Reshaping a nanobody against a HicB family protein

The target was a bacterial HicB family protein, possibly a single domain of it, with this sequence: MKYAIVVAFSDEDEGYIATVPELPGCSAFGDTEEDAIKEVKIAASLWLSAATKAGRKAPEPIVEKQFKGRFPLRLPGDLRRKLELEAKRKGVSLNQLILQRIA

The starting nanobody had this sequence: EVQLLESGGGEVQPGGSLRLSCAASGFTFSRYSMSWYRQAPGKQREWVSIITPGGSTDYAESVKGRFTISRDNAKNTLYLQMSSLRAEDTAVYYCAREAIIIIDGERINLPSYWGQGTLVTVKP

Here is the predicted structure of the unmutated complex.
Amino acid sequence: MKYAIVVAFSDEDEGYIATVPELPGCSAFGDTEEDAIKEVKIAASLWLSAATKAGRKAPEPIVEKQFKGRFPLRLPGDLRRKLELEAKRKGVSLNQLILQRIA
Amino acid sequence: EVQLLESGGGEVQPGGSLRLSCAASGFTFSRYSMSWYRQAPGKQREWVSIITPGGSTDYAESVKGRFTISRDNAKNTLYLQMSSLRAEDTAVYYCAREAIIIIDGERINLPSYWGQGTLVTVKP
Repeated sequence: MKYAIVVAFSDEDEGYIATVPELPGCSAFGDTEEDAIKEVKIAASLWLSAATKAGRKAPEPIVEKQFKGRFPLRLPGDLRRKLELEAKRKGVSLNQLILQRIA
Repeated sequence: EVQLLESGGGEVQPGGSLRLSCAASGFTFSRYSMSWYRQAPGKQREWVSIITPGGSTDYAESVKGRFTISRDNAKNTLYLQMSSLRAEDTAVYYCAREAIIIIDGERINLPSYWGQGTLVTVKP
């Protein structure tokens, strides 16, 4: 399976919940991490079958996508202004500032 | 490790009764829906009955009114009480644990673990 699986313990359910973030709404529960992973793989197959029956294409797995080096970032205006001023004070481009802060 | 072990199968005359048991281990039994399936010679495995953690039950139309599913969470045991048995009930009976799968907010029932089965033979 080429889609990512996220497994986390749930205090409320007292067990493990596995989700497939690239397949929204796809999850399974298990008493162990291994159980949850096994069952979420089954859930992913059902999710993909249901999508096909509804006429939707399966999402392209992120690990197979070709990413370009540029991507448009949408920011709230107040946040954009703060970052622009900070970049000026530091003598760097906005792009450099953002990369520094998220690295 | 999840284990399911059926017992209580055997030979019986038409109209007779049997009680099947399924001993469960390796998981929190009270949390899972449990089900019975059966497979007659030369046929596909078919669903017979299900019981939820909360005790709600459902049955295949062919056994409704004759079979009763129950569970004892203290003993980690699933039961199937079969009465008014017919020749068509002859099959290997399997205990199954249902997966806890949610797709778009809907719970999906799908067996994920099976026992080895117990044979029930109803003599003609």

The site on the target included a strand from C26 to G30, the loop residues flanking it, and a helical face from K38 to A50, with D13, E14 and R56 nearby. Numbering runs sequentially along each chain and follows no antibody scheme. From here on, residues belong to the binder unless identified as the target's. Every structure and effect described came from computational prediction, and none was measured.

Each design was compared with the parent sequence, meaning the best one so far. The starting nanobody could not be placed reliably on the target.

The Y32F/I103R design was predicted to be a weaker binder than the parent sequence. It removed a hydroxyl from CDR1 and put a charge into a hydrophobic stretch of CDR3, but there were no trustworthy contacts to explain the result.

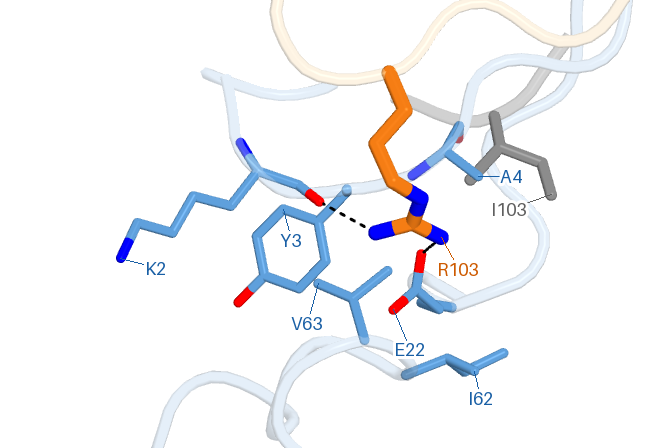
I103R near target Y3, E22 and I62, with the old binder laid onto the new pose, the old side chain gray, the new one orange and target residues blue. Each close-up shows one of several predicted models, with close polar atoms joined by dashes; only those that persist from model to model count as bonds in the text.

With R31K/E98A/I100Q, predicted binding suffered. CDR1 kept its positive charge, while CDR3 lost an acid and traded an isoleucine for a polar amide. The placement remained uncertain.

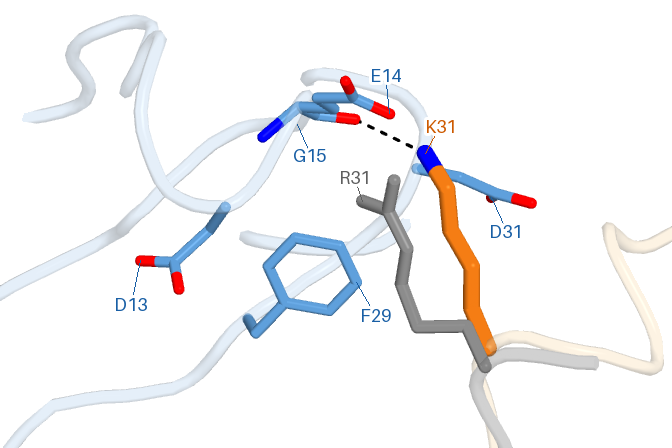
R31K beside target D13, E14, F29 and D31.

The modelled interaction of R31F/I102S/I103M kept roughly the strength of the parent sequence. An aromatic ring in CDR1, together with serine and flexible methionine in CDR3, still left the binding geometry unresolved.

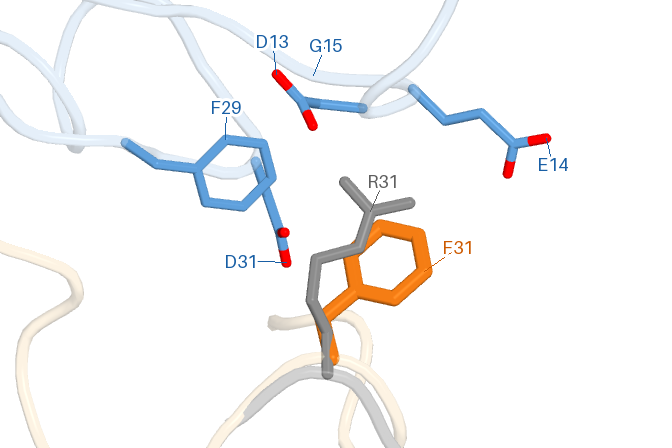
R31F beside target D13, E14, F29 and D31.

The E98P/D104N design was a weaker predicted binder than the parent sequence. CDR3 lost two negative charges and gained a proline, which restricts the backbone, but no dependable structure showed which mattered.

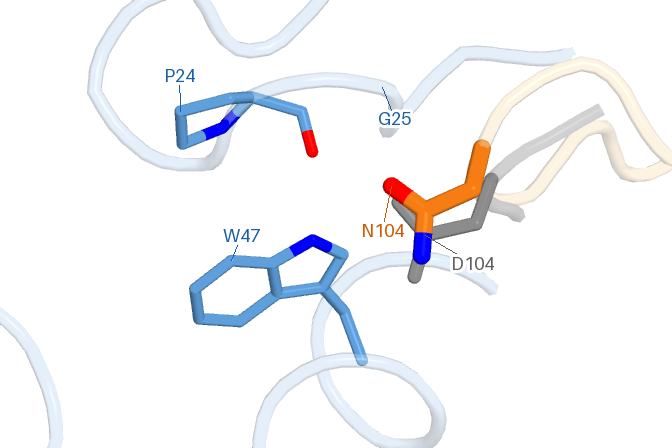
D104N near target P24, G25 and W47.

With R31K/D104E, predicted binding improved, and this became the parent sequence. The complex was now well defined. K31 hydrogen-bonded to the backbone of target D13 and E14, rested against target F29 and formed a salt bridge with target D31. E104 paired its backbone with target G25 and made a salt bridge with target R56. Glutamate's extra methylene may have supplied the necessary reach, although neither replacement was tested alone.

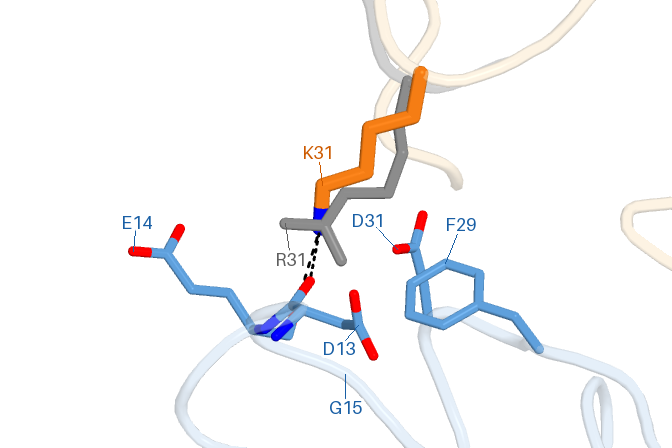
R31K among target D13, E14, F29 and D31.

The modelled interaction of Y32A/I103G lost a great deal of strength against the parent sequence. Y32 had lain against target F29, and I103 against target A43 and W47. Trimming both side chains left no reliable placement, probably because it removed nonpolar contact with both strand and helix.

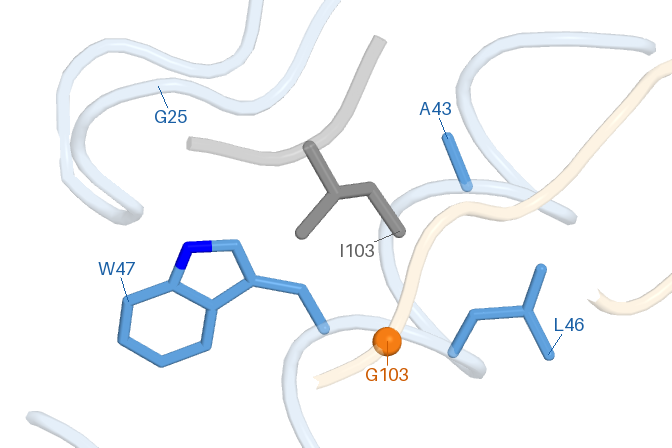
I103G, laid onto the earlier design's pose, near target A43, L46 and W47.

The S112R design was a stronger predicted binder and became the parent sequence. In CDR3, S112 had hydrogen-bonded to target E39 and, through its backbone, to target K38. Arginine instead formed a salt bridge with target E39 and leaned on target I42, suiting its charged tip and long aliphatic stem. This apparently outweighed the loss of salt bridges from K31 to target D31 and from R97 to target D35 and E39.

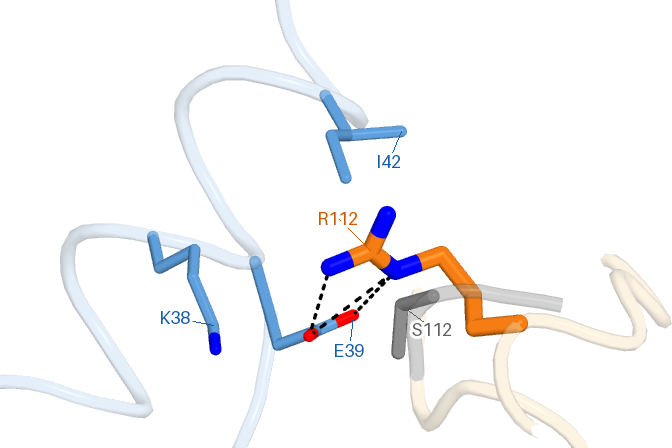
S112R beside target K38, E39 and I42.

With G105Y, predicted binding suffered badly. This CDR3 glycine had only grazed target G25, and with tyrosine the binder could no longer be placed reliably. The loop in this sequence may have needed glycine's flexibility or small size.

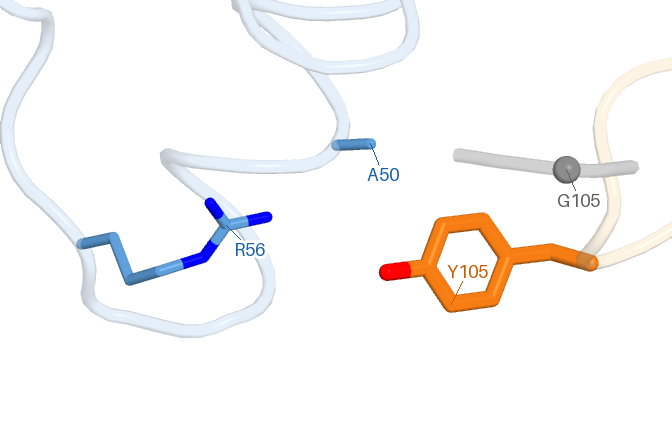
G105Y, laid onto the earlier design's pose, near target A50 and R56.

The modelled interaction of I101W lost much of the strength of the parent sequence. I101, in CDR3, had nestled against target I42 and A43. Tryptophan left the geometry uncertain, suggesting that its ring was too large for the space beside the helix.

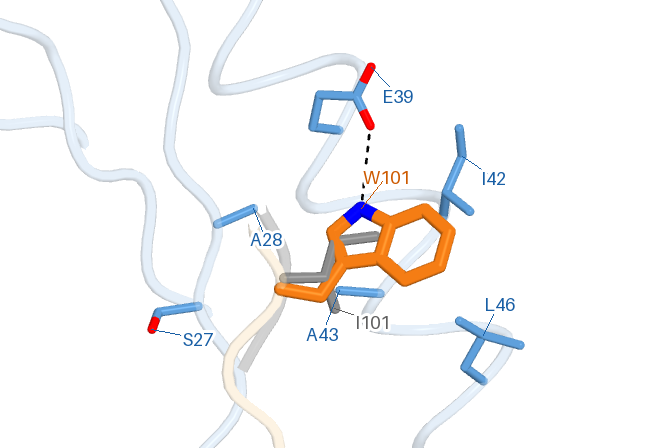
I101W among target A28, E39, I42 and A43.

The E98L/I103V/G105Y design was a far stronger predicted binder and became the parent sequence. Position 98 made no consistent target contact before or after, and V103 kept isoleucine's contacts with target A43, L46 and W47. Y105 now lay against target P24 and G25 and made a backbone hydrogen bond with the latter. I101 also gained contact with target A28 and E39, and E104 with target W47. Since G105Y alone had been harmful, its effect seemed to depend on one or both companions. Perhaps the smaller valine let the loop settle closer.

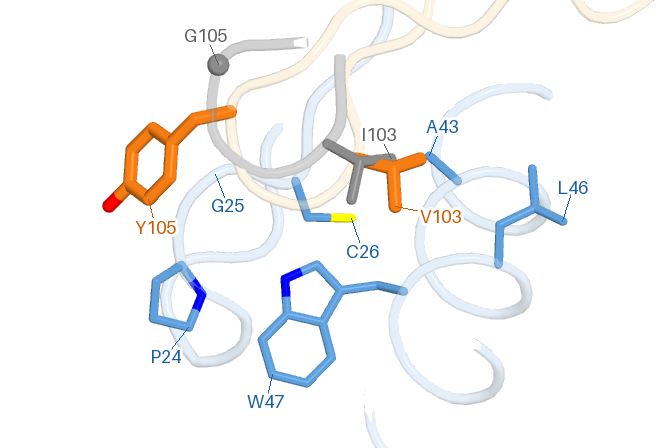
I103V/G105Y beside target P24, G25, A43, L46 and W47.

With E104D/Y105G/R112S, predicted binding suffered heavily. Restoring these starting residues removed the salt bridges to target R56 and E39 and most contact at position 105. R97 regained its bridges to target D35 and E39, and Y113 hydrogen-bonded to target D35, evidently without making up the difference.

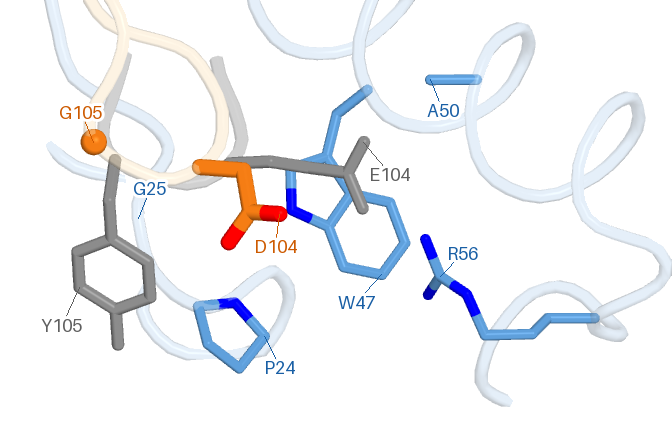
E104D/Y105G near target P24, G25, W47 and R56.

The modelled interaction of I102W/Y105H kept about the strength of the parent sequence, which was retained. W102 preserved the backbone hydrogen bond to target S27 and added contact with target S27 and A28, while H105 reproduced tyrosine's contacts. Position 102 probably tolerated bulk because it worked mainly through its backbone.

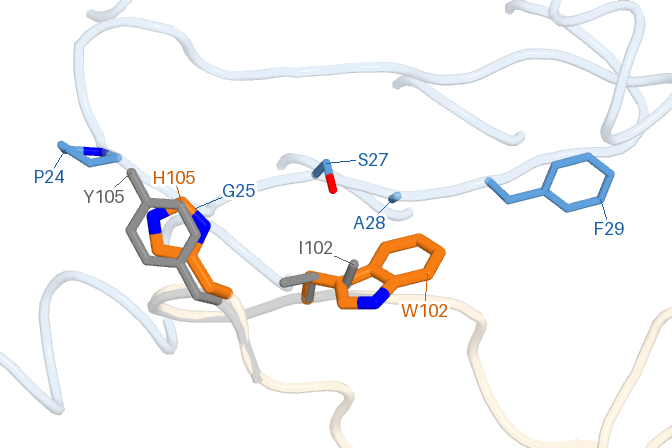
I102W/Y105H along target P24, G25, S27 and A28.

The I100W/E104Q/Y105L design was a far weaker predicted binder than the parent sequence. Backbone pairing survived, and W100 touched target D13 as well as F29. However, neutral Q104 lost the salt bridge to target R56, and L105 lost contact with target P24. Either loss, or the bulk at position 100, could have been responsible.

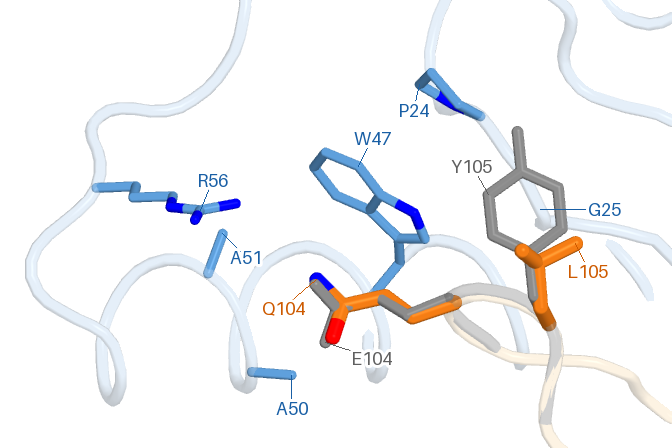
E104Q/Y105L near target P24, G25, W47 and R56.

With E104D/R112S, predicted binding suffered. The shorter aspartate no longer reached target W47 or R56, and serine offered target E39 only a hydrogen bond. The drop was smaller than when Y105G had accompanied the same pair, suggesting that tyrosine helped in this setting.

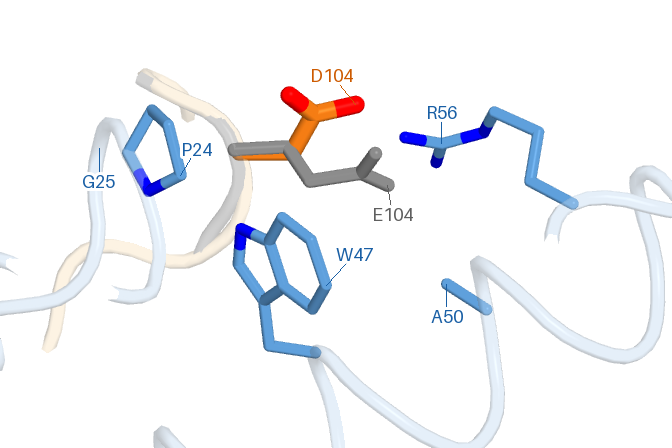
E104D near target G25, W47 and R56.

The modelled interaction of Y32K/Y105T/Y113K lost a great deal of strength. Y32 had contacted target F29 and hydrogen-bonded to target D31, Y105 had covered target P24 and G25, and Y113 in CDR3 had merely brushed target K38 and E39. Without these rings the placement became unreliable, and the cost could not be assigned to any one.

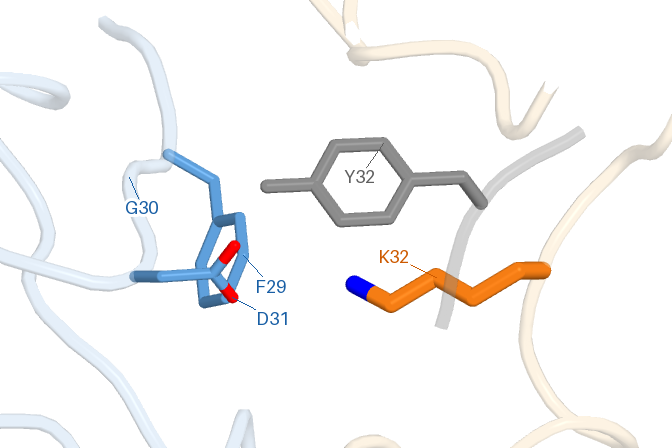
Y32K beside target F29, G30 and D31.

The K31H/Y105F/R112K design was a much weaker predicted binder than the parent sequence. F105 kept tyrosine's contacts, but H31 exchanged hydrogen bonds to the backbone of target D13 and E14 for bonding to target D31. K112 still touched target I42 but ceded the salt bridge with target E39 to R97. Positive charge alone therefore seemed insufficient to reproduce arginine's contacts.

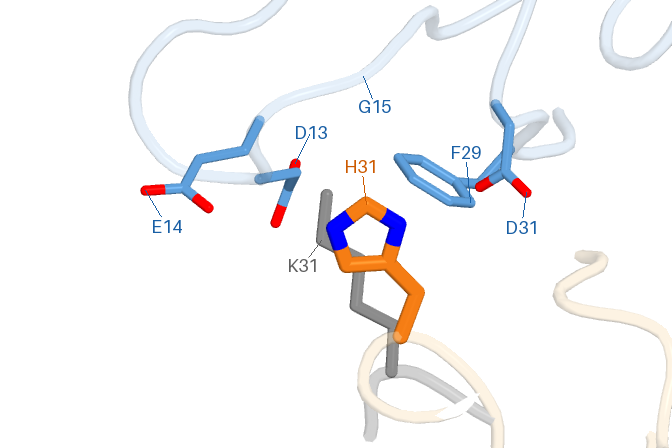
K31H among target D13, E14, F29 and D31.

With R112A, predicted binding suffered severely. Alanine lost target I42 and scarcely reached target E39, which again paired with R97. This single replacement isolated the value of R112 and suggested that R97 was a poor substitute.

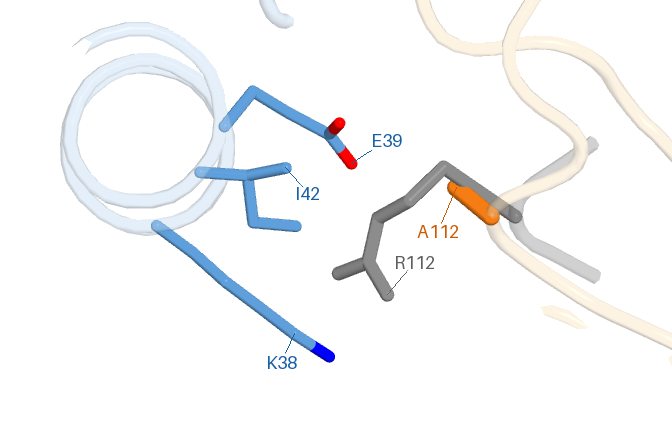
R112A beside target K38, E39 and I42.

The modelled interaction of F27S/V103T lost strength against the parent sequence. In CDR1, position 27 gave up a glancing contact with target D31. T103 hydrogen-bonded to the backbone of target A43 and W47 but lost nonpolar contact with target A43 and L46. A hydroxyl probably suited this hydrophobic patch poorly, though losing F27 may also have unsettled CDR1.

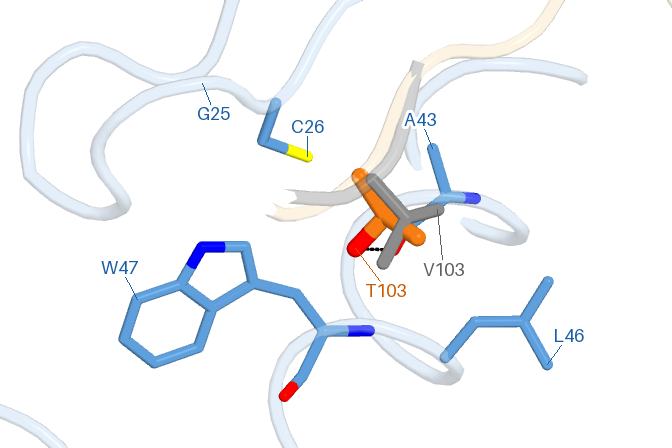
V103T beside target A43, L46 and W47.

The V103I/R112S design was a far weaker predicted binder than the parent sequence. I103 touched the same helix residues as valine, but I101 lost contact with target E39. S112 gave up arginine's salt bridge and its contact with target I42, while K31 and R97 recovered their earlier bridges. Losing arginine probably explained much of the drop, and the larger isoleucine may have added to it.

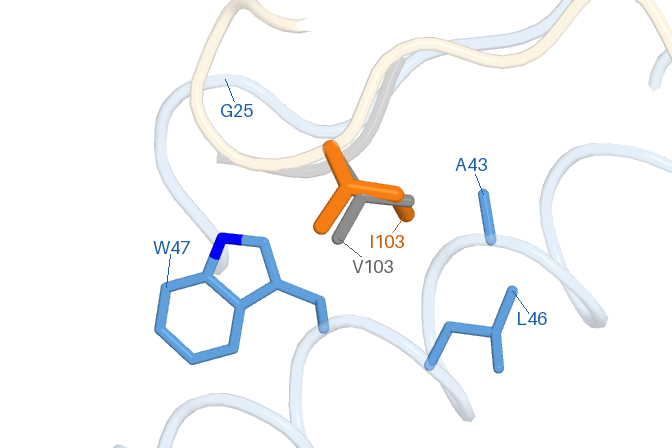
V103I beside target A43, L46 and W47.

The best design overall was R31K/E98L/I103V/D104E/G105Y/S112R. It had a confidently modelled interface and was predicted to bind far better than the starting nanobody. Its sequence was: EVQLLESGGGEVQPGGSLRLSCAASGFTFSKYSMSWYRQAPGKQREWVSIITPGGSTDYAESVKGRFTISRDNAKNTLYLQMSSLRAEDTAVYYCARLAIIIVEYERINLPRYWGQGTLVTVKP

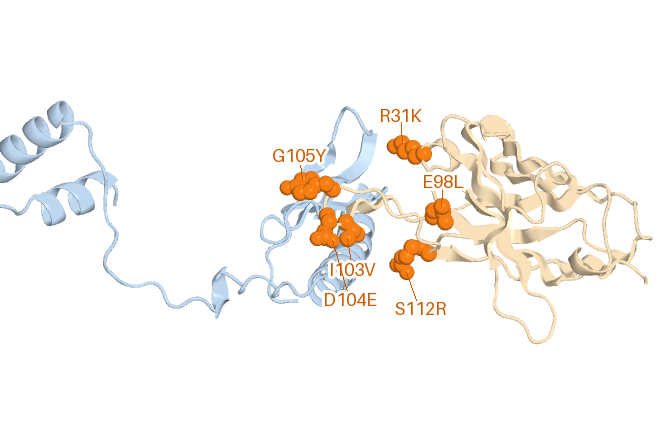
The whole final complex, with the target pale blue, the binder pale orange and side chains that differ from the start as orange spheres.

For this target, the predictions favored a CDR3 whose backbone paired along the strand and adjoining loop: I100 with target F29, I102 with target S27, and E104 and Y105 with target G25. Toward the helix, they favored compact hydrophobic side chains at 101 and 103. Long charged side chains flanked this core, with glutamate at 104 reaching target R56 and arginine at 112 reaching target E39 and I42. An aromatic ring at 105 suited target P24 and G25, but was favored only alongside L98 and V103. In CDR1, K31 and Y32 lay against target F29 and, with T28, hydrogen-bonded to the target residues around it.

The predictions disfavored tryptophan at 101 and shortening R112. Less certainly, because the replacements came in groups, they also disfavored glycine or polar residues at 103, a shorter or neutral side chain at 104, and loss of the rings at 32 and 105.